Q: The target is a phosphohistidine phosphatase from Alphaproteobacteria.

Target sequence: MLTDLILFRHGKAVRPHEARDDFSRGLTPRGRLQAAAQASRLKEAGCDLQLALVSTALRAAETWDACRPVFPDAQVHLSRPLYLAAPSIYLNAAKTAKASRVMIIAHDPGLHELARSLMKGDTGQDRGQTSLREHLPTSGVAWFCADPEASSGFKLKQFWAPEPVSA

Starting minibinder: MSLTKAELYREMQKLGSLLTWKELKEYGDNLKDKELKRVFEKYLEEIMDKDGYPKATIKDIKIVIEILKQAYKEIKQ

Folding the sequences together gives this model.
Amino acid sequence: MLTDLILFRHGKAVRPHEARDDFSRGLTPRGRLQAAAQASRLKEAGCDLQLALVSTALRAAETWDACRPVFPDAQVHLSRPLYLAAPSIYLNAAKTAKASRVMIIAHDPGLHELARSLMKGDTGQDRGQTSLREHLPTSGVAWFCADPEASSGFKLKQFWAPEPVSA
Amino acid sequence: MSLTKAELYREMQKLGSLLTWKELKEYGDNLKDKELKRVFEKYLEEIMDKDGYPKATIKDIKIVIEILKQAYKEIKQ
């Protein structure tokens, strides 16, 4: 039974002209550092990750490479269907996984649409819902917990945007 | 029923991902219709600079989708 769902938008990728095609765009050095920092924030906040479901796009795979040292016991499943997928594909993948604490590393707009859907009816204290509804940045991390009282079945526990970049 | 902006955006993303940056740029450079060229060049500029197309309207997304479908047909078929 899924209890924790972490939505992790891949880190900042190189520009399109720096790669052969969209699928092969990897992370910038800053994108890699931001992804690693966001993984550490999850761990420090008590996330005990069991499984990462990761798009096979290079930028998503490299985001997991940056996160992996923080979660050495987590399993990973690289899945091509998660590439540029609709929100229902992401949610179904997490719900049918054999794990209770699952992270998805993938893409907008599907991840952001899913986050908005999971927050419908969430009227409690602002735990980042206002910011997340507006924007899910690269390396943005939205942690949802199962809540049978919530209309979506989930409530936002934590949202972190990565640290801003100095000029 | 009509597709939402997000659904159209995802279709545009998927179609664009079937072509390389060089193919997209070359196709855009060779468009003869001035309005189609303008819209497509804005799309290319936005994905280069913004990692997306944040200012897209539904109208422009639909235009880009049709251009991408035609480009794929001409380049890959």

All structures and effects on binding here are computed estimates, not measurements.

Does changing the binder's Arg10 to Phe and Asp51 to Thr leave its affinity intact?

A: No, predicted affinity drops sharply. In the starting design, our baseline, Arg10 lies against target Ala86 and Pro109 and forms a salt bridge with Glu113, while Asp51 pairs with target Arg25. The mutant cannot be placed reliably on the target. Losing these charge pairs may be why, but the substitutions cannot be judged separately.

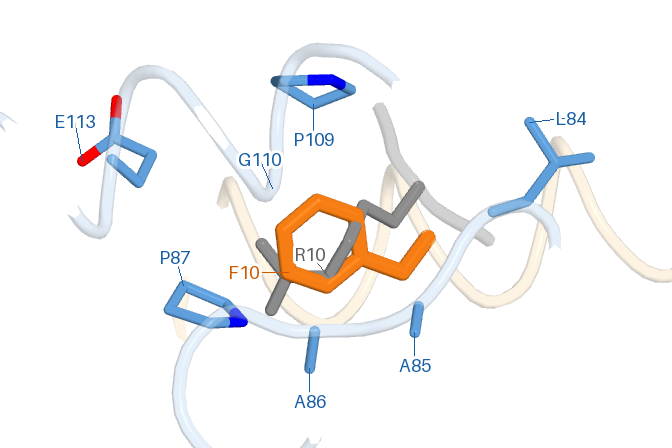
Arg10 to Phe, with the old side chain gray, the new one orange, and target residues including Ala86, Pro109 and Glu113 blue. These views use one predicted model apiece and draw its polar contacts as dashes; only those that persist from model to model count as bonds in the text.

Q: With Arg10 to Tyr alone, does the mutant bind more tightly or more loosely than the baseline?

A: Far more loosely, by prediction. Again no dependable binding arrangement emerges, so replacing Arg10 is enough to do the damage. A rigid, neutral ring is probably a poor stand-in for a flexible, positive side chain reaching target Glu113.

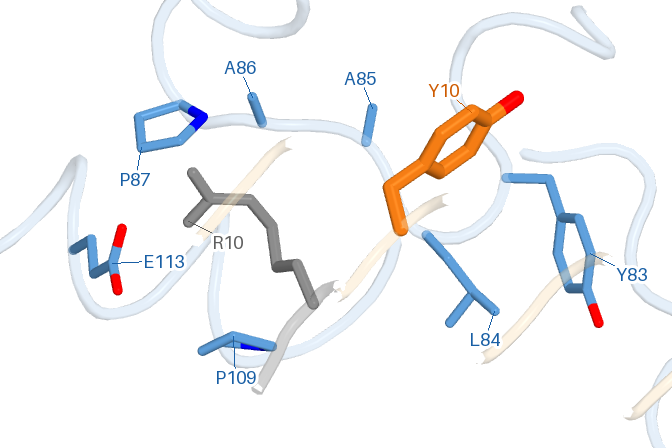
Arg10 to Tyr, near target Ala86, Pro109 and Glu113.

Q: Does Trp21 to Tyr make the binder stick better?

A: Yes, it improves predicted binding, and this mutant becomes the baseline. Either ring rests against target Pro16 and His17, but Tyr21 adds a backbone-to-backbone hydrogen bond with target Arg20. The smaller ring may let the main chains approach. Elsewhere, binder Tyr53 gains contact with target Pro109, and binder Met48 leaves target His17.

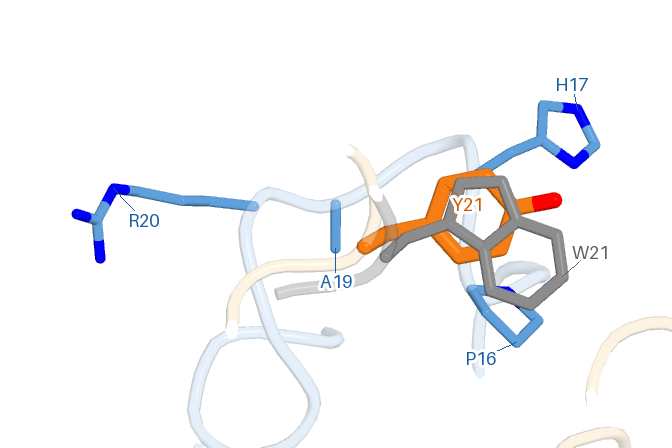
Trp21 to Tyr, with target Pro16, His17 and Arg20.

Q: Is affinity preserved on changing Leu19 to Ser?

A: No, computed affinity falls steeply. Leu19, in a binder loop, only grazes target Asp21, and the mutant has no trustworthy placement. So slight a contact does not explain the loss; perhaps leucine's hydrophobic bulk holds the loop in shape.

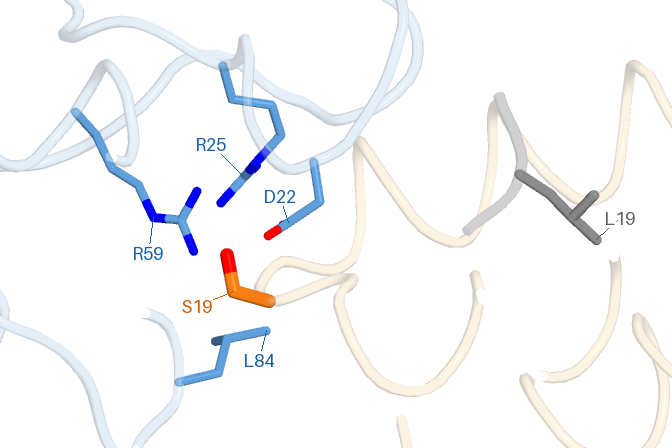
Leu19 to Ser, laid onto the baseline's pose, with target Asp22, Arg25, Arg59 and Leu84.

Q: Do Lys14 to Gln and Pro54 to Glu together tighten or loosen binding?

A: They are predicted to tighten it, and both join the baseline. In the binder's first helix, Gln14 keeps lysine's contact with target Leu84 and adds a hydrogen bond to its backbone, a job that suits an amide. Loop position 54 has no consistent target contact before or after, and binder Asp51 loses a salt bridge with target Arg9. The new hydrogen bond is a plausible cause, but neither substitution is tested alone.

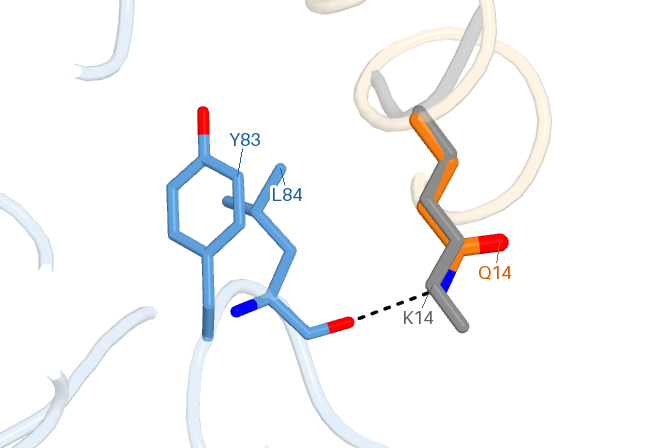
Lys14 to Gln, beside target Tyr83 and Leu84.

Q: Does Leu19 to Glu improve the binder's hold?

A: No, it makes modelled binding worse. Glutamate, like leucine, just brushes target Asp21, so the contacts reveal little. Like charges may repel, but since neutral serine also fares badly, losing a hydrophobic side chain is the likelier common cause.

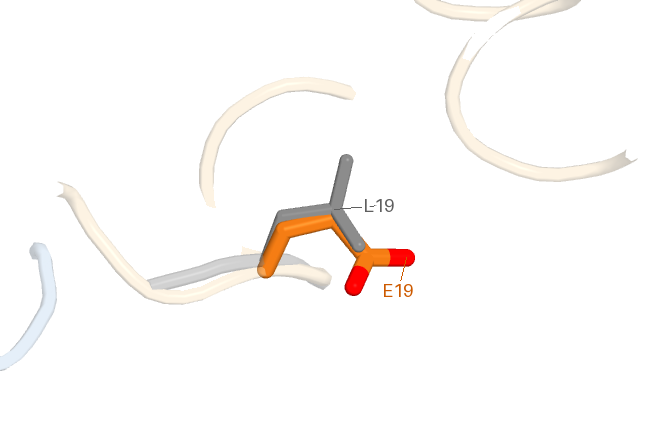
Leu19 to Glu, with no target residue close enough to draw.

Q: Does Ala6 to Val leave affinity intact?

A: No, predicted affinity drops. Both residues, in the first helix, touch target Pro109 and Glu113. However, binder Arg10 rearranges: it gains hydrogen bonds to the backbone of target Leu84 and Ala85 and contact with Pro109, but loses its packing against Leu84 and its salt bridge with Glu113. Branched valine may crowd it out of its better position.

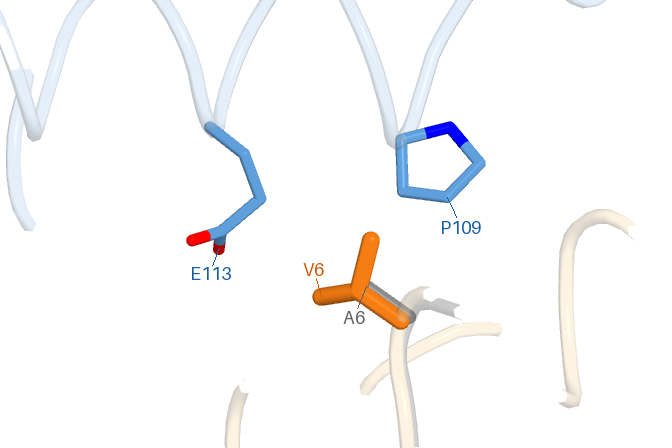
Ala6 to Val, next to target Pro109 and Glu113.

Q: Is binding tighter or looser with Ile63 to Val?

A: Neither; the mutant is expected to bind about as well, and the baseline stays. This position in the fourth helix makes no lasting target contact with either residue, and the binder seems to tolerate the slightly smaller side chain.

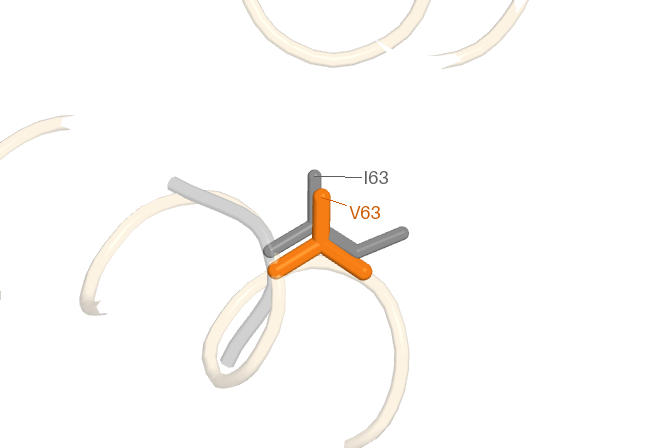
Ile63 to Val, with no target residue within drawing range.

Q: Do Arg10 to Lys and Glu54 to Tyr make the binder stick better?

A: No, predicted binding stays roughly where it was, and neither is kept. Lys10 lies along target Leu84, Ala85 and Ala86, as arginine does in this baseline, but lacks the salt bridge with Glu113. Tyr54, unlike the glutamate here, engages the target, hydrogen bonding to Asp108, His112 and the Leu136 backbone and resting against His112 and His135. Binder Asp49 also meets target Pro16, while binder Asp51 and Tyr53 hydrogen bond to target His135 and Glu113, respectively. Gains may be offsetting a loss, though the pairing leaves that open.

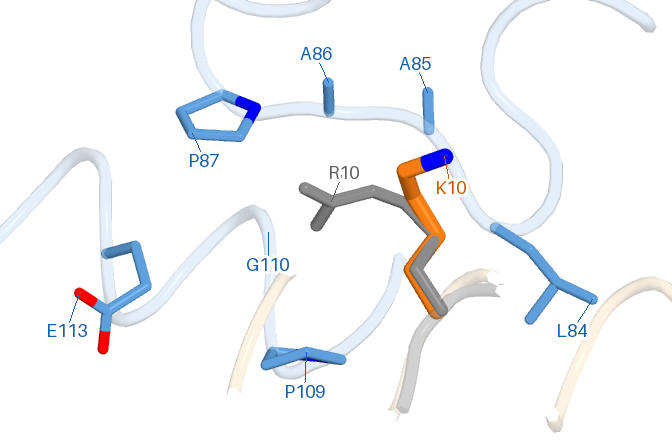
Arg10 to Lys, with target Leu84, Ala85, Ala86 and Glu113.

Q: On the present baseline, does affinity survive Arg10 to Tyr?

A: No, it is computed to drop a long way. Tyr10 sits against target Ala86, Pro87, Pro109 and Gly110, giving up Leu84, Ala85 and the Glu113 salt bridge. Binder Ala6 loses target Pro109 and Glu113, although binder Gln14 gains a hydrogen bond to the target's Tyr83 backbone. Ring packing apparently cannot replace what arginine supplies.

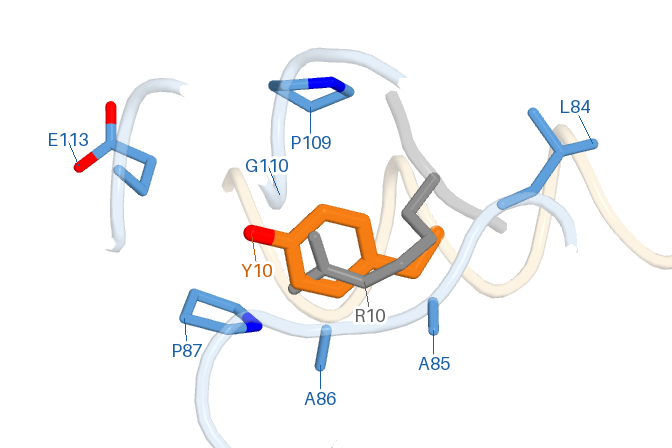
Arg10 to Tyr, among target Ala86, Pro87, Pro109 and Gly110.

Q: Does the Tyr53 to Thr mutant bind more tightly or more loosely?

A: Neither; it is predicted to bind about as well, so Tyr53 stays. The shorter threonine loses this loop position's contact with target Pro109. Binder Asp49 also loses a salt bridge with target Arg15, and binder Lys50 a backbone hydrogen bond to target Arg9. These contacts appear dispensable in this baseline.

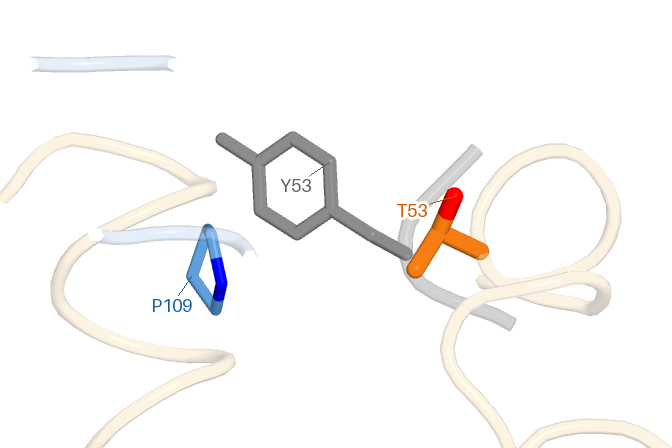
Tyr53 to Thr, with target Pro109.

Q: Does Gln13 to Ile strengthen binding?

A: No, it makes predicted binding much worse. Both side chains reach target Leu84 from the first helix, but isoleucine cannot make glutamine's hydrogen bond to the backbone of target Asp108. Binder Tyr21 shifts from target His17 toward Asp21, Asp22 and Arg25, binder Arg10 leaves target Leu84, and binder Lys50 loses its bond to target Arg9. Such widespread changes suggest that the amide helps position the whole binder.

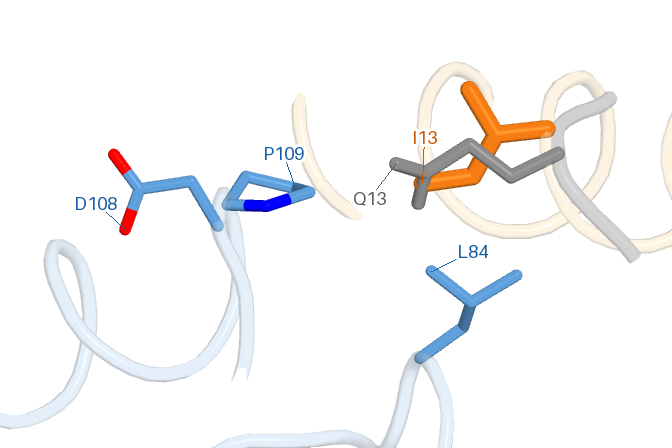
Gln13 to Ile, near target Leu84, Asp108 and Pro109.

Q: Do Lys22 to Glu and Tyr53 to Glu leave affinity intact?

A: Yes, modelled affinity is about the same, and the baseline is unchanged. Position 22, in the second helix, has no persistent target contact either way, and Glu53 gives up tyrosine's contact with target Pro109. Binder Lys50 loses its bond to target Arg9, but binder Asp51 pairs with that arginine and binder Asp49 meets target Pro16, possibly compensating.

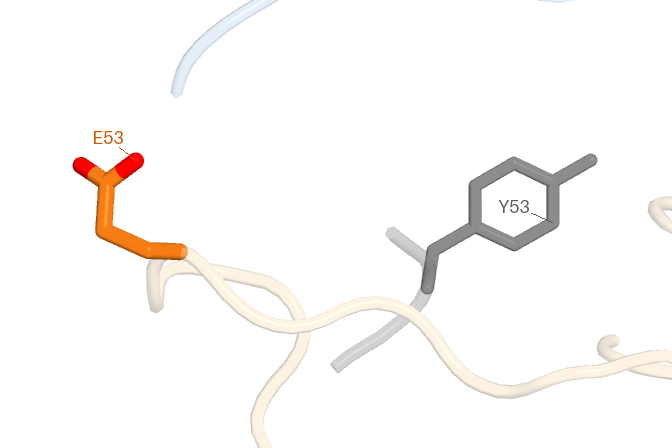
Tyr53 to Glu, with the old binder laid onto the new pose and no target residue near enough to draw.

Q: Does Lys50 to Asp give tighter or looser binding than the baseline?

A: Tighter, in the prediction, and it is carried forward. Lys50 offers only a backbone hydrogen bond to target Arg9. Asp50 keeps that, forms salt bridges with target Lys12 and Arg25, fits against Lys12 and Thr138, and hydrogen bonds to the Ala13 backbone. Its binder neighbour Asp49 gains a salt bridge with target Lys12 and contact with Arg15 and Pro16. This positively charged patch probably welcomes a carboxylate where it would repel lysine.

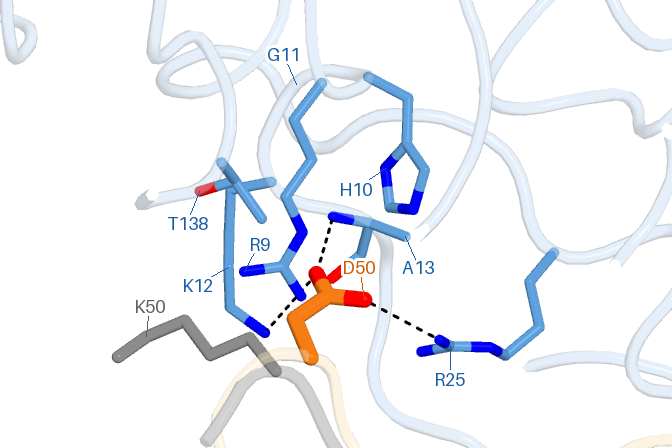
Lys50 to Asp, with target Arg9, Lys12, Ala13, Arg25 and Thr138.

Q: Does the binder stick better with Leu19 to Lys and Glu45 to Ser?

A: No, computed binding is far worse, and the binder sits differently on the target. Lys19 loses leucine's faint contact with target Asp21, and the backbone of position 45, in the third helix, bonds to target Arg9 in place of Arg15. The other Leu19 mutants make that substitution a suspect, but Ser45 may contribute.

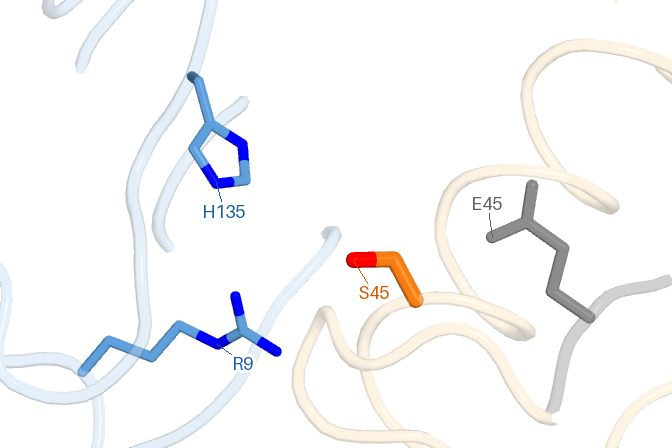
Glu45 to Ser, with the old binder laid onto the new pose, near target Arg9 and His135.

Q: Is affinity maintained with Tyr53 to Met?

A: Yes, predicted affinity holds about level, and the baseline keeps tyrosine. Methionine takes over the nonpolar contact with target Pro109, and binder Asp51 gains a salt bridge with target Arg9. Taken with threonine and glutamate, this suggests an undemanding position.

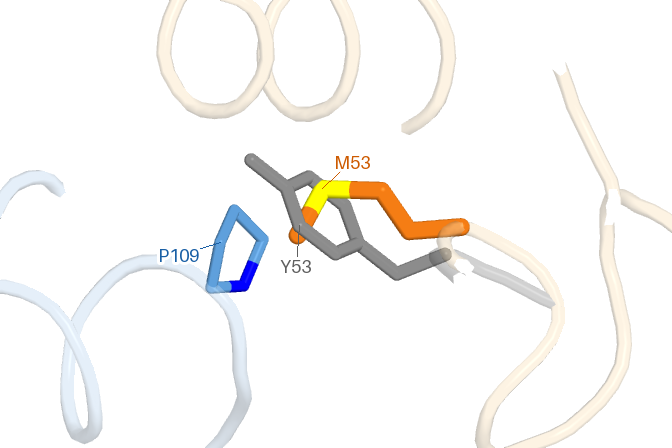
Tyr53 to Met, beside target Pro109.

Q: With Ser17 to Lys and Thr20 to Trp, is binding tighter or looser?

A: Neither; expected binding is much the same, and neither is adopted. In the first helix, Lys17 keeps serine's contact with target Tyr83 and adds Leu84. In the following loop, Trp20 keeps threonine's contact with target Arg20 and adds Asp21. Binder Arg10 trades target Ala85 for Pro109. The larger side chains touch more of the target without evident benefit.

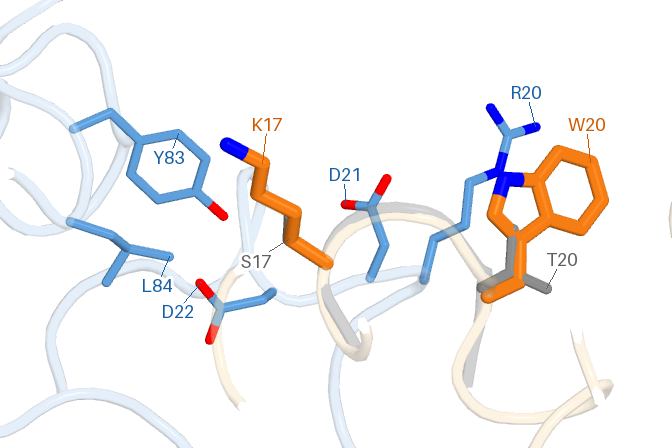
Ser17 to Lys and Thr20 to Trp, with target Arg20, Asp21, Tyr83 and Leu84.

Q: Does Tyr9 to Phe improve binding?

A: No, predicted binding stays roughly where it was, so Tyr9 remains. Either ring reaches from the first helix to target Pro109, which suggests that the hydroxyl adds little.

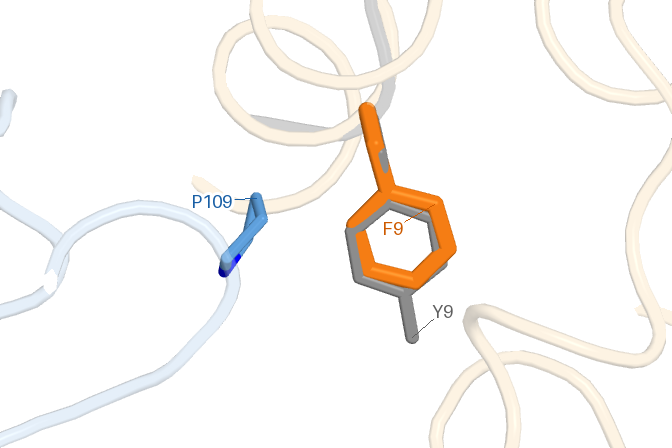
Tyr9 to Phe, next to target Pro109.

Q: Which design comes out best overall?

A: The one combining Trp21 to Tyr, Lys14 to Gln, Pro54 to Glu and Lys50 to Asp. It is predicted to bind far better than the start, with a confidently modelled interface.

Its sequence: MSLTKAELYREMQQLGSLLTYKELKEYGDNLKDKELKRVFEKYLEEIMDDDGYEKATIKDIKIVIEILKQAYKEIKQ

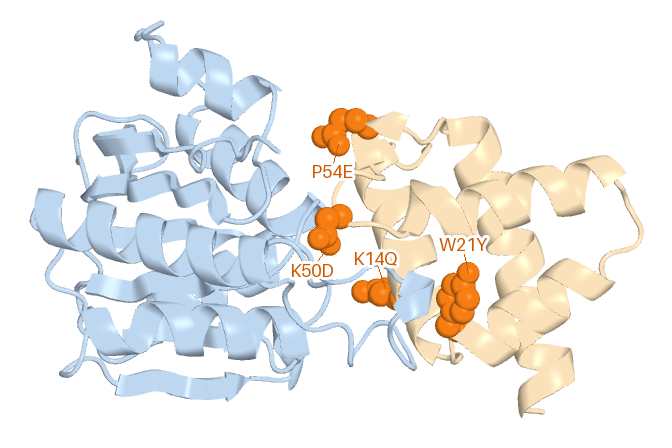
The whole final complex, with the target pale blue, the binder pale orange, and side chains that differ from the start as orange spheres.

Q: What does this target want from a binder?

A: Along the binder's first helix, the predictions favor a small Ala6, Arg10 pairing with target Glu113, and Gln13 bonding to the target's Asp108 backbone. Gln14 bonds to the target's Leu84 backbone, though its benefit is seen only together with Glu54, which hydrogen bonds to target His135 in the final complex. Elsewhere they favor tyrosine over tryptophan at binder position 21, against target Pro16 and His17, and an acidic loop, with Asp50 beside Asp49, facing target Lys12, Arg15 and Arg25.

They disfavor aromatic rings at binder position 10, valine at 6, isoleucine at 13, and polar or charged replacements for Leu19, even though it hardly meets the target. Binder positions 9, 53 and 63 tolerate the substitutions tried, and extra bulk at 17 and 20 together brings no predicted gain.